Scientist: A binder here must cover greasy side chains without leaving their charged neighbours buried and unpaired. The target is the Antitoxin SocA-like Panacea domain-containing protein from Fusobacterium necrophorum.

Target sequence: MNKHKKLFKICSMIQTLMPDTENIVKSKSLYIIQAYHLLLYDIPAFEETIEAWMYGPSVEKAVLFFKFPEMYDYSDLSEELKNIITNVCDSLKNIPPHVLVWYMMNLETYKKHWISNKKYKYDAVNYVIPIEEIKKYHKKIYEETGSYFPPLKRMKGD

Starting minibinder: MPDPFNFESAEELEAYLKGLDPRQILYFLAMVEVFQIELPEPVQRLLDEYRAQFDEEAYRQAVEDLERD

Predicted complex (target, then binder):
């Protein structure tokens, strides 16, 4: 029994909708899908953790999926989740990868949990971006701007 | 969506980079190389000056990490 089956169905739908899109864009879309699902339905779209990797939030099993795709039938995903996946893919399929990657690296949820010392990458608690923080951050953005995600602008450091 | 790497002058780039910490600057530089981002010559010259300030091993690691992802 594959415990990642729902995640792989989501990835299979992403692969189907964005077949010519760079793998890093497909992988980063998981954060966006999860954030929308949490905000709209208060439960996660997938149970796998999102981790703060060197170049943005990542789901390890999804990164591996897009490198070596083994497609799953995703017809039994909820219509609500399929709608989120479709809308996110429509928004991202032609994005230049560097635009999305830099955007994701500047999200406050990512920056809070990023660890630069590679010898600690197996400390999952320090790398994990809790779904409650994802929900809280994007809810705050929505309350401030009317959008669930901050606009892509050049961001200043301290 | 606007391209966060679209700089028209070295002055614009420098103002932006001053708001980043050194690690963010390192990743910015690595992304310019890996994604082959073309920038006006004065902008690229300023980036090359920033690039020269980083340890070569640290820079190569940043590039390798991005290519691995």
């Amino acid at each position: 029994m594959n415990k990642h089956k729902k995640l792989f169905k989501i990835c299979s739908m992403i692969q189907t909708l964005m077949p010519d899109t760079e793998n890093i864009v497909k992988s980063k879309s998981l954060y966006i899908i999860q954030a929308y699902h949490l905000l709209l339905y208060d439960i996660p779209a997938f149970e796998e953790t999102i981790e703060a990797w060197m170049y943005g939030p990542s789901v390890e099993k999804a990164v591996l999926f897009f490198k070596f795709p083994e497609m799953y039938d995703y017809s039994d995903l909820s219509e609500e989740l399929k709608n989120i996946i479709t809308n996110v893919c429509d928004s991202l399929k032609n994005i230049p990868p560097h635009v999305l990657v830099w955007y994701m690296m500047n999200l406050e949820t990512y920056k809070k949990h990023w660890i630069s010392n590679k010898k600690y990458k197996y400390d999952a608690v320090n790398y994990v971006i809790p779904i409650e923080e994802i929900k809280k951050y994007h809810k705050k953005i929505y309350e401030e701007t009317g959008s669930y995600f901050p606009p892509l602008k050049r961001m200043k450091g301290d | 969506m606007p391209d966060p790497f679209n700089f028209e002058s070295a002055e614009e780039l420098e103002a932006y980079l001053k708001g980043l910490d050194p690690r963010q600057i390192l990743y910015f530089l690595a992304m310019v190389e890996v994604f082959q981002i073309e920038l006006p010559e004065p902008v690229q010259r300023l980036l090359d000056e920033y690039r020269a300030q980083f340890d070569e091993e640290a820079y190569r690691q940043a590039v390798e990490d991005l290519e691995r992802d």

Colleague: Every structure and outcome we discuss is computed, and none has been confirmed by experiment. The starting design has no reliable pose, so its contacts are unknown.

Scientist: What do binder mutations F5L, V63W and L66F do, in an early loop and helix 4?

Colleague: They are predicted to impair binding. The pose stays uncertain, so contacts offer no explanation.

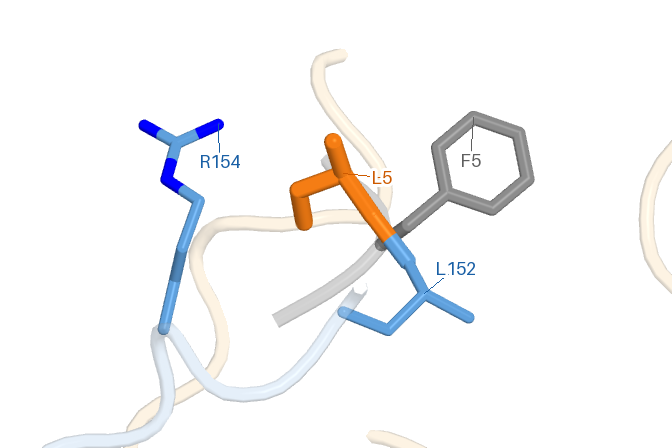
F5L near target L152 and R154, with the old binder laid onto the new pose, the old side chain gray, the new one orange and target residues blue. Each close-up shows one of several predicted models, with close polar atoms joined by dashes; the description keeps to bonds found in a majority of the models.

Scientist: From the start again, what about the loop mutations D3G and F7E?

Colleague: Predicted affinity falls, and the binder still has no dependable placement.

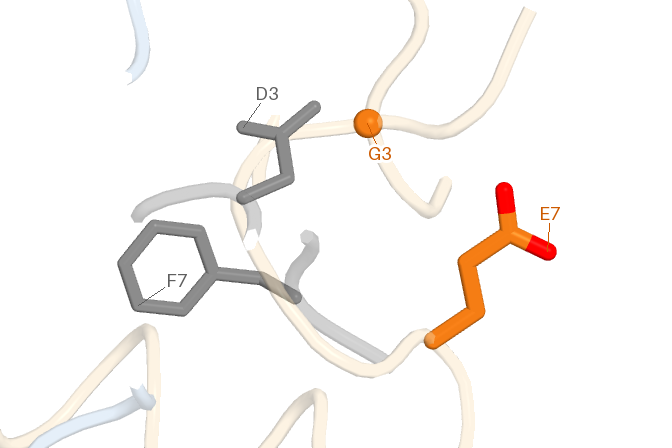
D3G and F7E, with the old binder laid onto the new pose and no target residue close enough to draw.

Scientist: And P2E in the loop, with R23S and F28Y in helix 2?

Colleague: Predicted binding is essentially unchanged, so the start stays. Y28 rests against target W102, while E2 and S23 find no consistent partner.

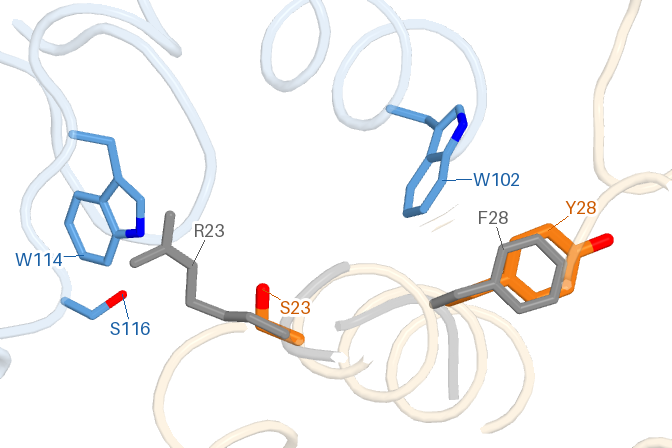
R23S and F28Y with target W102, W114 and S116.

Scientist: How do Q24L and F35Q fare, both in helix 2?

Colleague: They give a predicted loss. Swapping polar and greasy character at these positions leaves the pose unresolved.

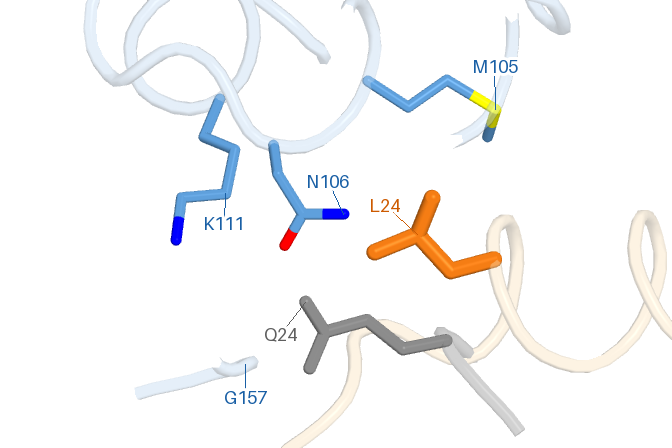
Q24L with target M105, N106, K111 and G157.

Scientist: Suppose the start takes N6Y, F35L and L66M.

Colleague: That is predicted to impair binding, with no trustworthy pose to show why.

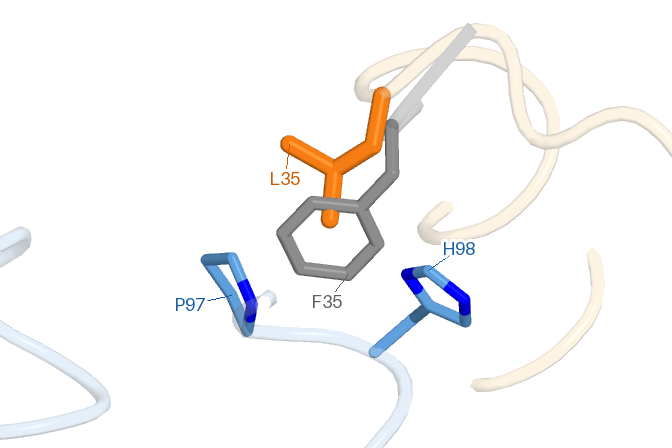
F35L with target P97 and H98.

Scientist: What about Q24R and M31I, two turns apart on helix 2?

Colleague: Predicted affinity rises sharply, making this the best design so far. R24 hydrogen-bonds to target N106 and the M105 backbone, and lies against K111 and W114. I31 nestles among target Y55, H98 and W102. Arginine's reach and isoleucine's compact hydrocarbon may anchor the helix at two points, though their contributions cannot be separated.

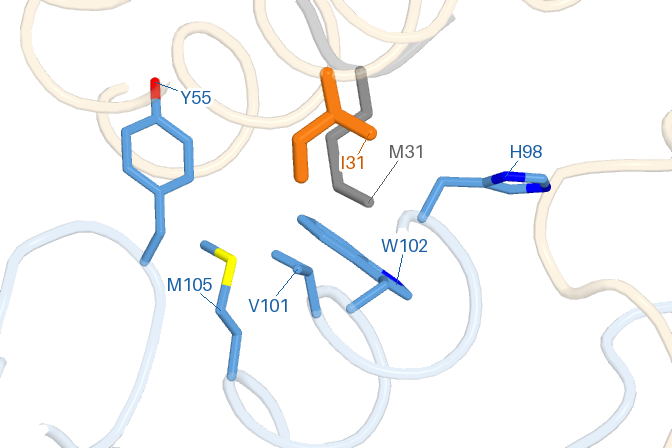
M31I with target Y55, H98, V101, W102 and M105.

Scientist: On that design, consider Y16D, R23E and R24Q. Besides R24's contacts, Y16 hydrogen-bonds to target W102 and touches M155, and R23 leans on target W114.

Colleague: The predicted loss is large. D16 has no stable partner, Q24 only grazes target W102, and E23 hydrogen-bonds to target S116. Binder D65 also leaves target Y55. One new bond probably cannot replace so much packing and R24's bonds.

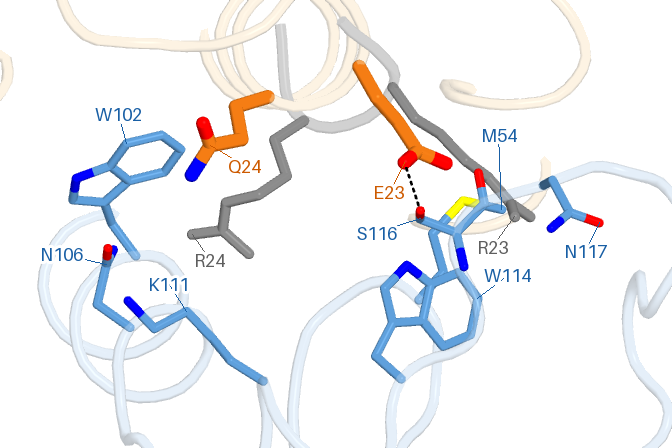
R24Q and R23E with target W102, N106, K111, W114 and S116.

Scientist: How about D3L, F5D and Y27F? D3 hydrogen-bonds to target H98 and touches V99, F5 covers target H98 and W102, and Y27 meets target M54, Y55, M105 and W114.

Colleague: They are predicted to impair binding severely, and the pose becomes unreliable. Putting a carboxylate where a ring covers aromatics may be costly, but the other mutations could contribute.

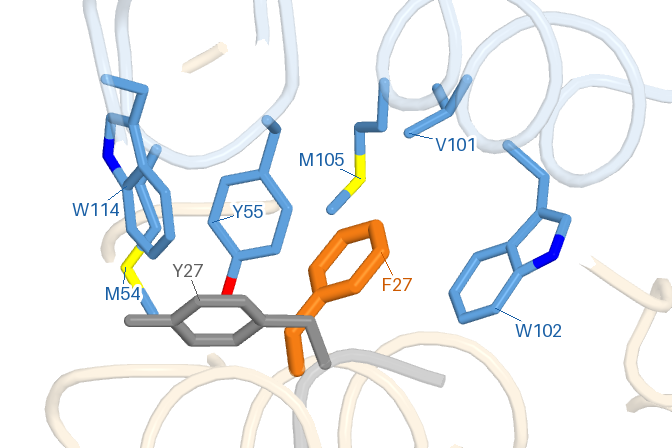
Y27F with target M54, Y55, M105 and W114.

Scientist: Take P2K, A62R and L66M. P2 brushes target V99 and L152, while A62's backbone hydrogen-bonds to target Y55 and L66 rests on that ring.

Colleague: Predicted affinity drops steeply, leaving no credible pose. Arginine might crowd the close approach of helix 4 to that tyrosine.

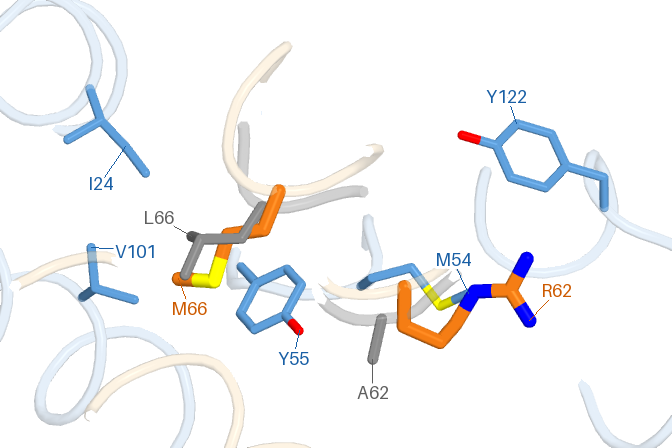
A62R and L66M laid onto the earlier pose, with target I24, M54, Y55 and Y122.

Scientist: What if P2K comes with E8F instead? That loop glutamate has no regular target contact.

Colleague: Again there is a large predicted loss and no clear pose. Contacts don't explain it, although both mutations make the binder less negative near a basic target loop.

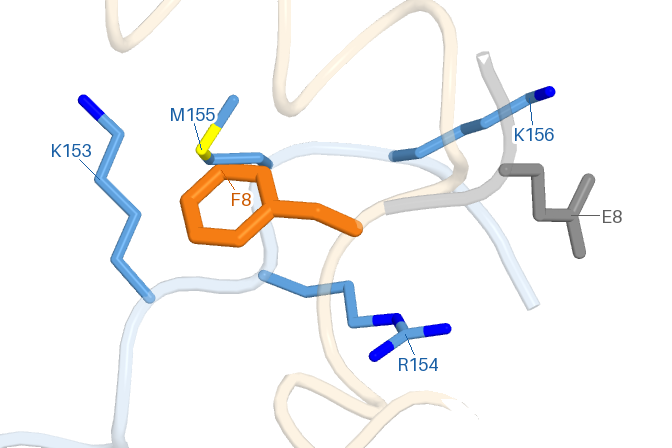
E8F laid onto the earlier pose, with target K153, R154, M155 and K156.

Scientist: And F5H, F7I and R24K? F5 covers target H98 and W102, F7 has no lasting partner, and R24 bonds to target M105 and N106.

Colleague: This variant is predicted to impair binding greatly, and its placement is uncertain. Lysine keeps the charge but lacks arginine's flat, branched hydrogen-bonding group. That may matter, as may the more polar ring at binder position 5.

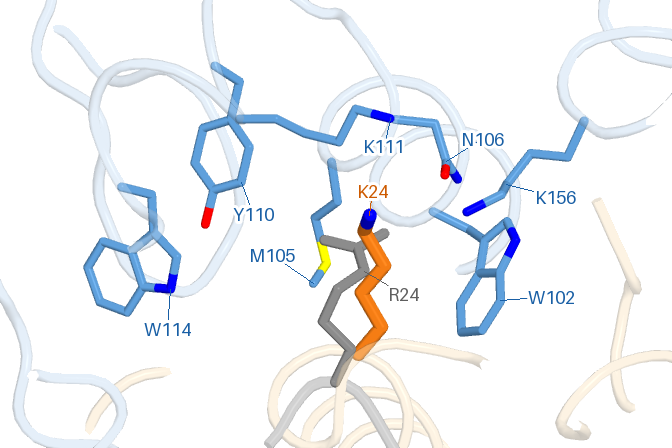
R24K with target M105, N106, K111 and W114.

Scientist: What happens with M1E, Y27V and L66M? M1 lies against target I95, V99 and L152, Y27 spans target M54, Y55, M105 and W114, and L66 touches target Y55.

Colleague: Predicted affinity falls. E1 merely skims target K153, and V27 keeps three partners but misses target W114. M66 adds target V101, which apparently cannot offset the hydrophobic contact lost elsewhere.

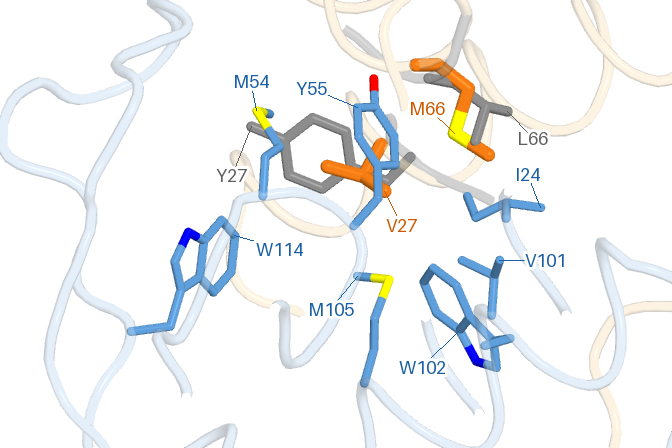
Y27V and L66M with target M54, Y55, V101, M105 and W114.

Scientist: Consider E12Y, R23P and F35M. E12 grazes target M155, R23 leans on target W114, and F35 sits against target P97 and H98.

Colleague: They bring a heavy predicted loss, with no settled pose. Proline could distort helix 2, but a ring and an acid disappear too.

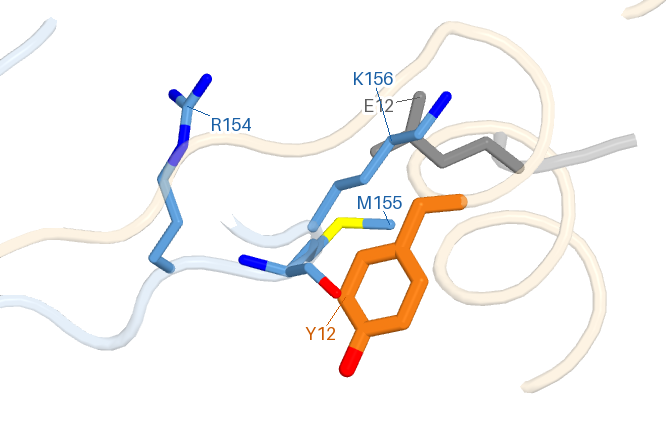
E12Y laid onto the earlier pose, with target R154, M155 and K156.

Scientist: What about E8A and E12K? Between them, those glutamates make just that faint contact with target M155.

Colleague: Predicted affinity plunges and the pose is no longer dependable. Direct contacts hardly account for it. Removing two acids and adding a lysine near target R154 and K156 plausibly turns attraction into repulsion.

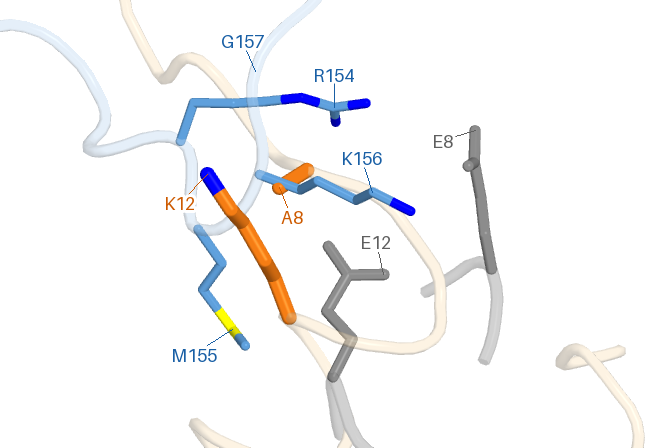
E12K and E8A laid onto the earlier pose, with target R154, M155, K156 and G157.

Scientist: And Y16F with D69Q? Y16 hydrogen-bonds to target W102 and touches M155, while terminal D69 touches target I24.

Colleague: Predicted binding holds about level, so neither is kept. F16 still contacts target W102, without the bond. Q69 retains target I24, adds W53 and hydrogen-bonds to K28. Binder D55 and A58 pick up target Y122, while binder M1 and D65 lose target I95 and Y55, respectively. These changes may cancel.

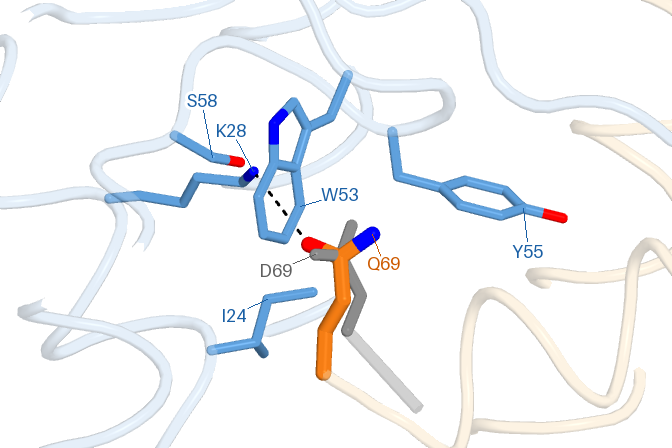
D69Q with target I24, K28, W53 and Y55.

Scientist: How do F5M, R23M and F28K fare? Both phenylalanines contact target W102, F5 also meets target H98, and R23 touches target W114.

Colleague: There is a major predicted loss, with no convincing pose. Stripping two rings from the target tryptophan and introducing a charge there is a likely cause.

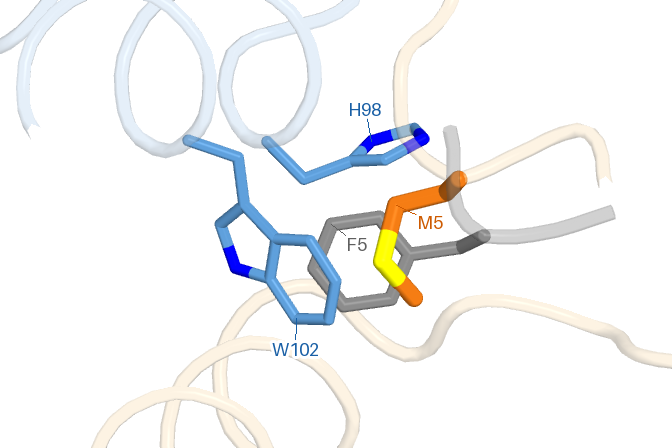
F5M with target H98 and W102.

Scientist: What of P2E, Y27M and A58E? P2 brushes target V99 and L152, Y27 contacts target M54, Y55, M105 and W114, and A58 has no steady partner.

Colleague: They are predicted to improve binding, and all three join the best design so far. M27 keeps all four partners, so a ring seems unnecessary there. E2 makes proline's light contacts, E58 grazes target K118, and binder R23 leaves target W114. The acids may suit nearby lysines, but no single mutation earns the credit.

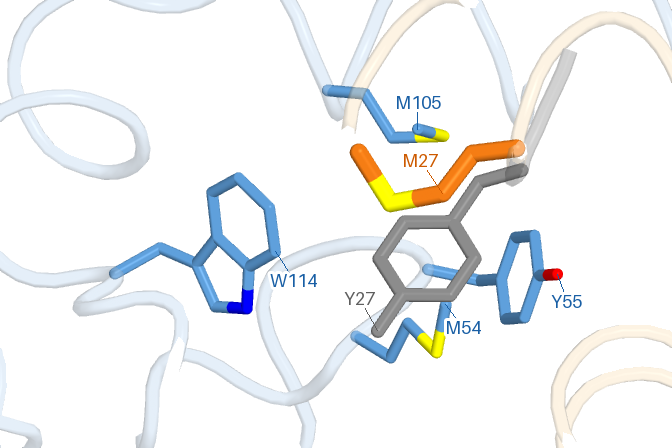
Y27M with target M54, Y55, M105 and W114.

Scientist: From there, what about I37V and D69Q? I37 touches target H98, and D69 now meets target I24 and W53 and forms a salt bridge with K28.

Colleague: Predicted affinity rises, and both carry forward. V37 keeps target H98. Q69 keeps target I24 and hydrogen-bonds to K28 and the M54 backbone, while binder D3 loses target H98 and V99. An amide can donate as well as accept bonds, which may help, though the earlier variant with D69Q showed no predicted gain.

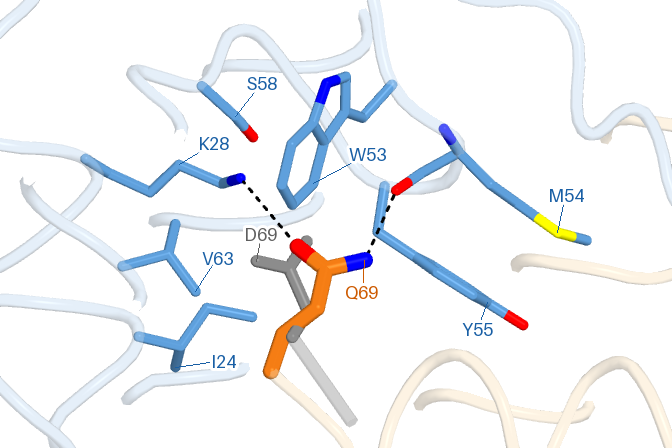
D69Q with target I24, K28, W53 and M54.

Scientist: On that design, take M27L, F35Y and D65R. M27 currently contacts target M54, Y55 and M105, F35 target P97 and H98, and D65 target M54.

Colleague: The result is a predicted gain, and all three stay. L27 adds target W114, Y35 preserves its contacts, and R65 keeps target M54 while forming a salt bridge with D123. Binder R23 hydrogen-bonds to the target I115 backbone, and binder R24 reaches target W102 but nears the like charge of K111. Fuller packing and the new ion pair probably outweigh that repulsion.

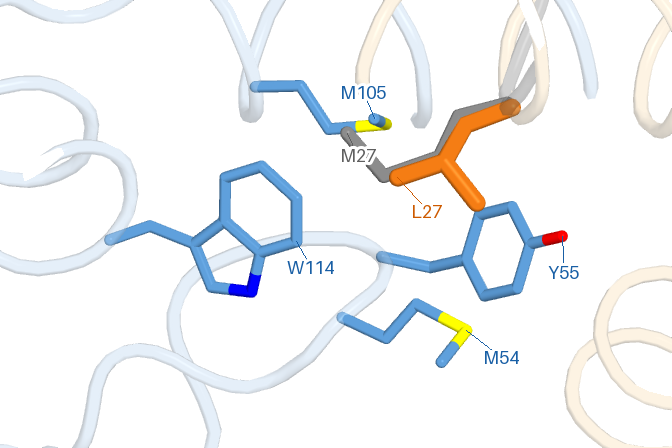
M27L with target M54, Y55, M105 and W114.

Scientist: Which design is best overall?

Colleague: That one, with a confidently modelled interface and predicted binding far above the start's.

Final sequence: MEDPFNFESAEELEAYLKGLDPRRILLFLAIVEVYQVELPEPVQRLLDEYRAQFDEEEYRQAVERLERQ

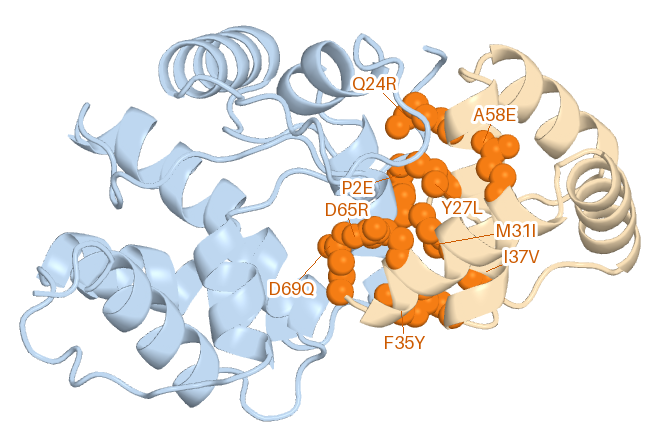
The final complex, with the target pale blue, the binder pale orange and side chains that differ from the start as orange spheres.

Scientist: So what does this target want from a binder?

Colleague: The predictions favor a hydrophobic helix face over target M54, Y55, H98, W102, M105 and W114. On the binder, that means leucine or methionine at 27, isoleucine at 31, and rings at 5, 16, 28 and 35. They also favor arginine at 24, bonding to target N106 and the M105 backbone and, in the final model, pairing with D158.

Around the rim, binder E12 pairs with target R154 and binder R65 with target D123, while binder A62 and L66 hold target Y55. Since mutations always come in groups, individual preferences remain inferences. The predictions discourage replacing binder R24, stripping rings from around target W102, shortening binder position 27 to valine, and adding positive charge near the target's basic loop from K153 to K156.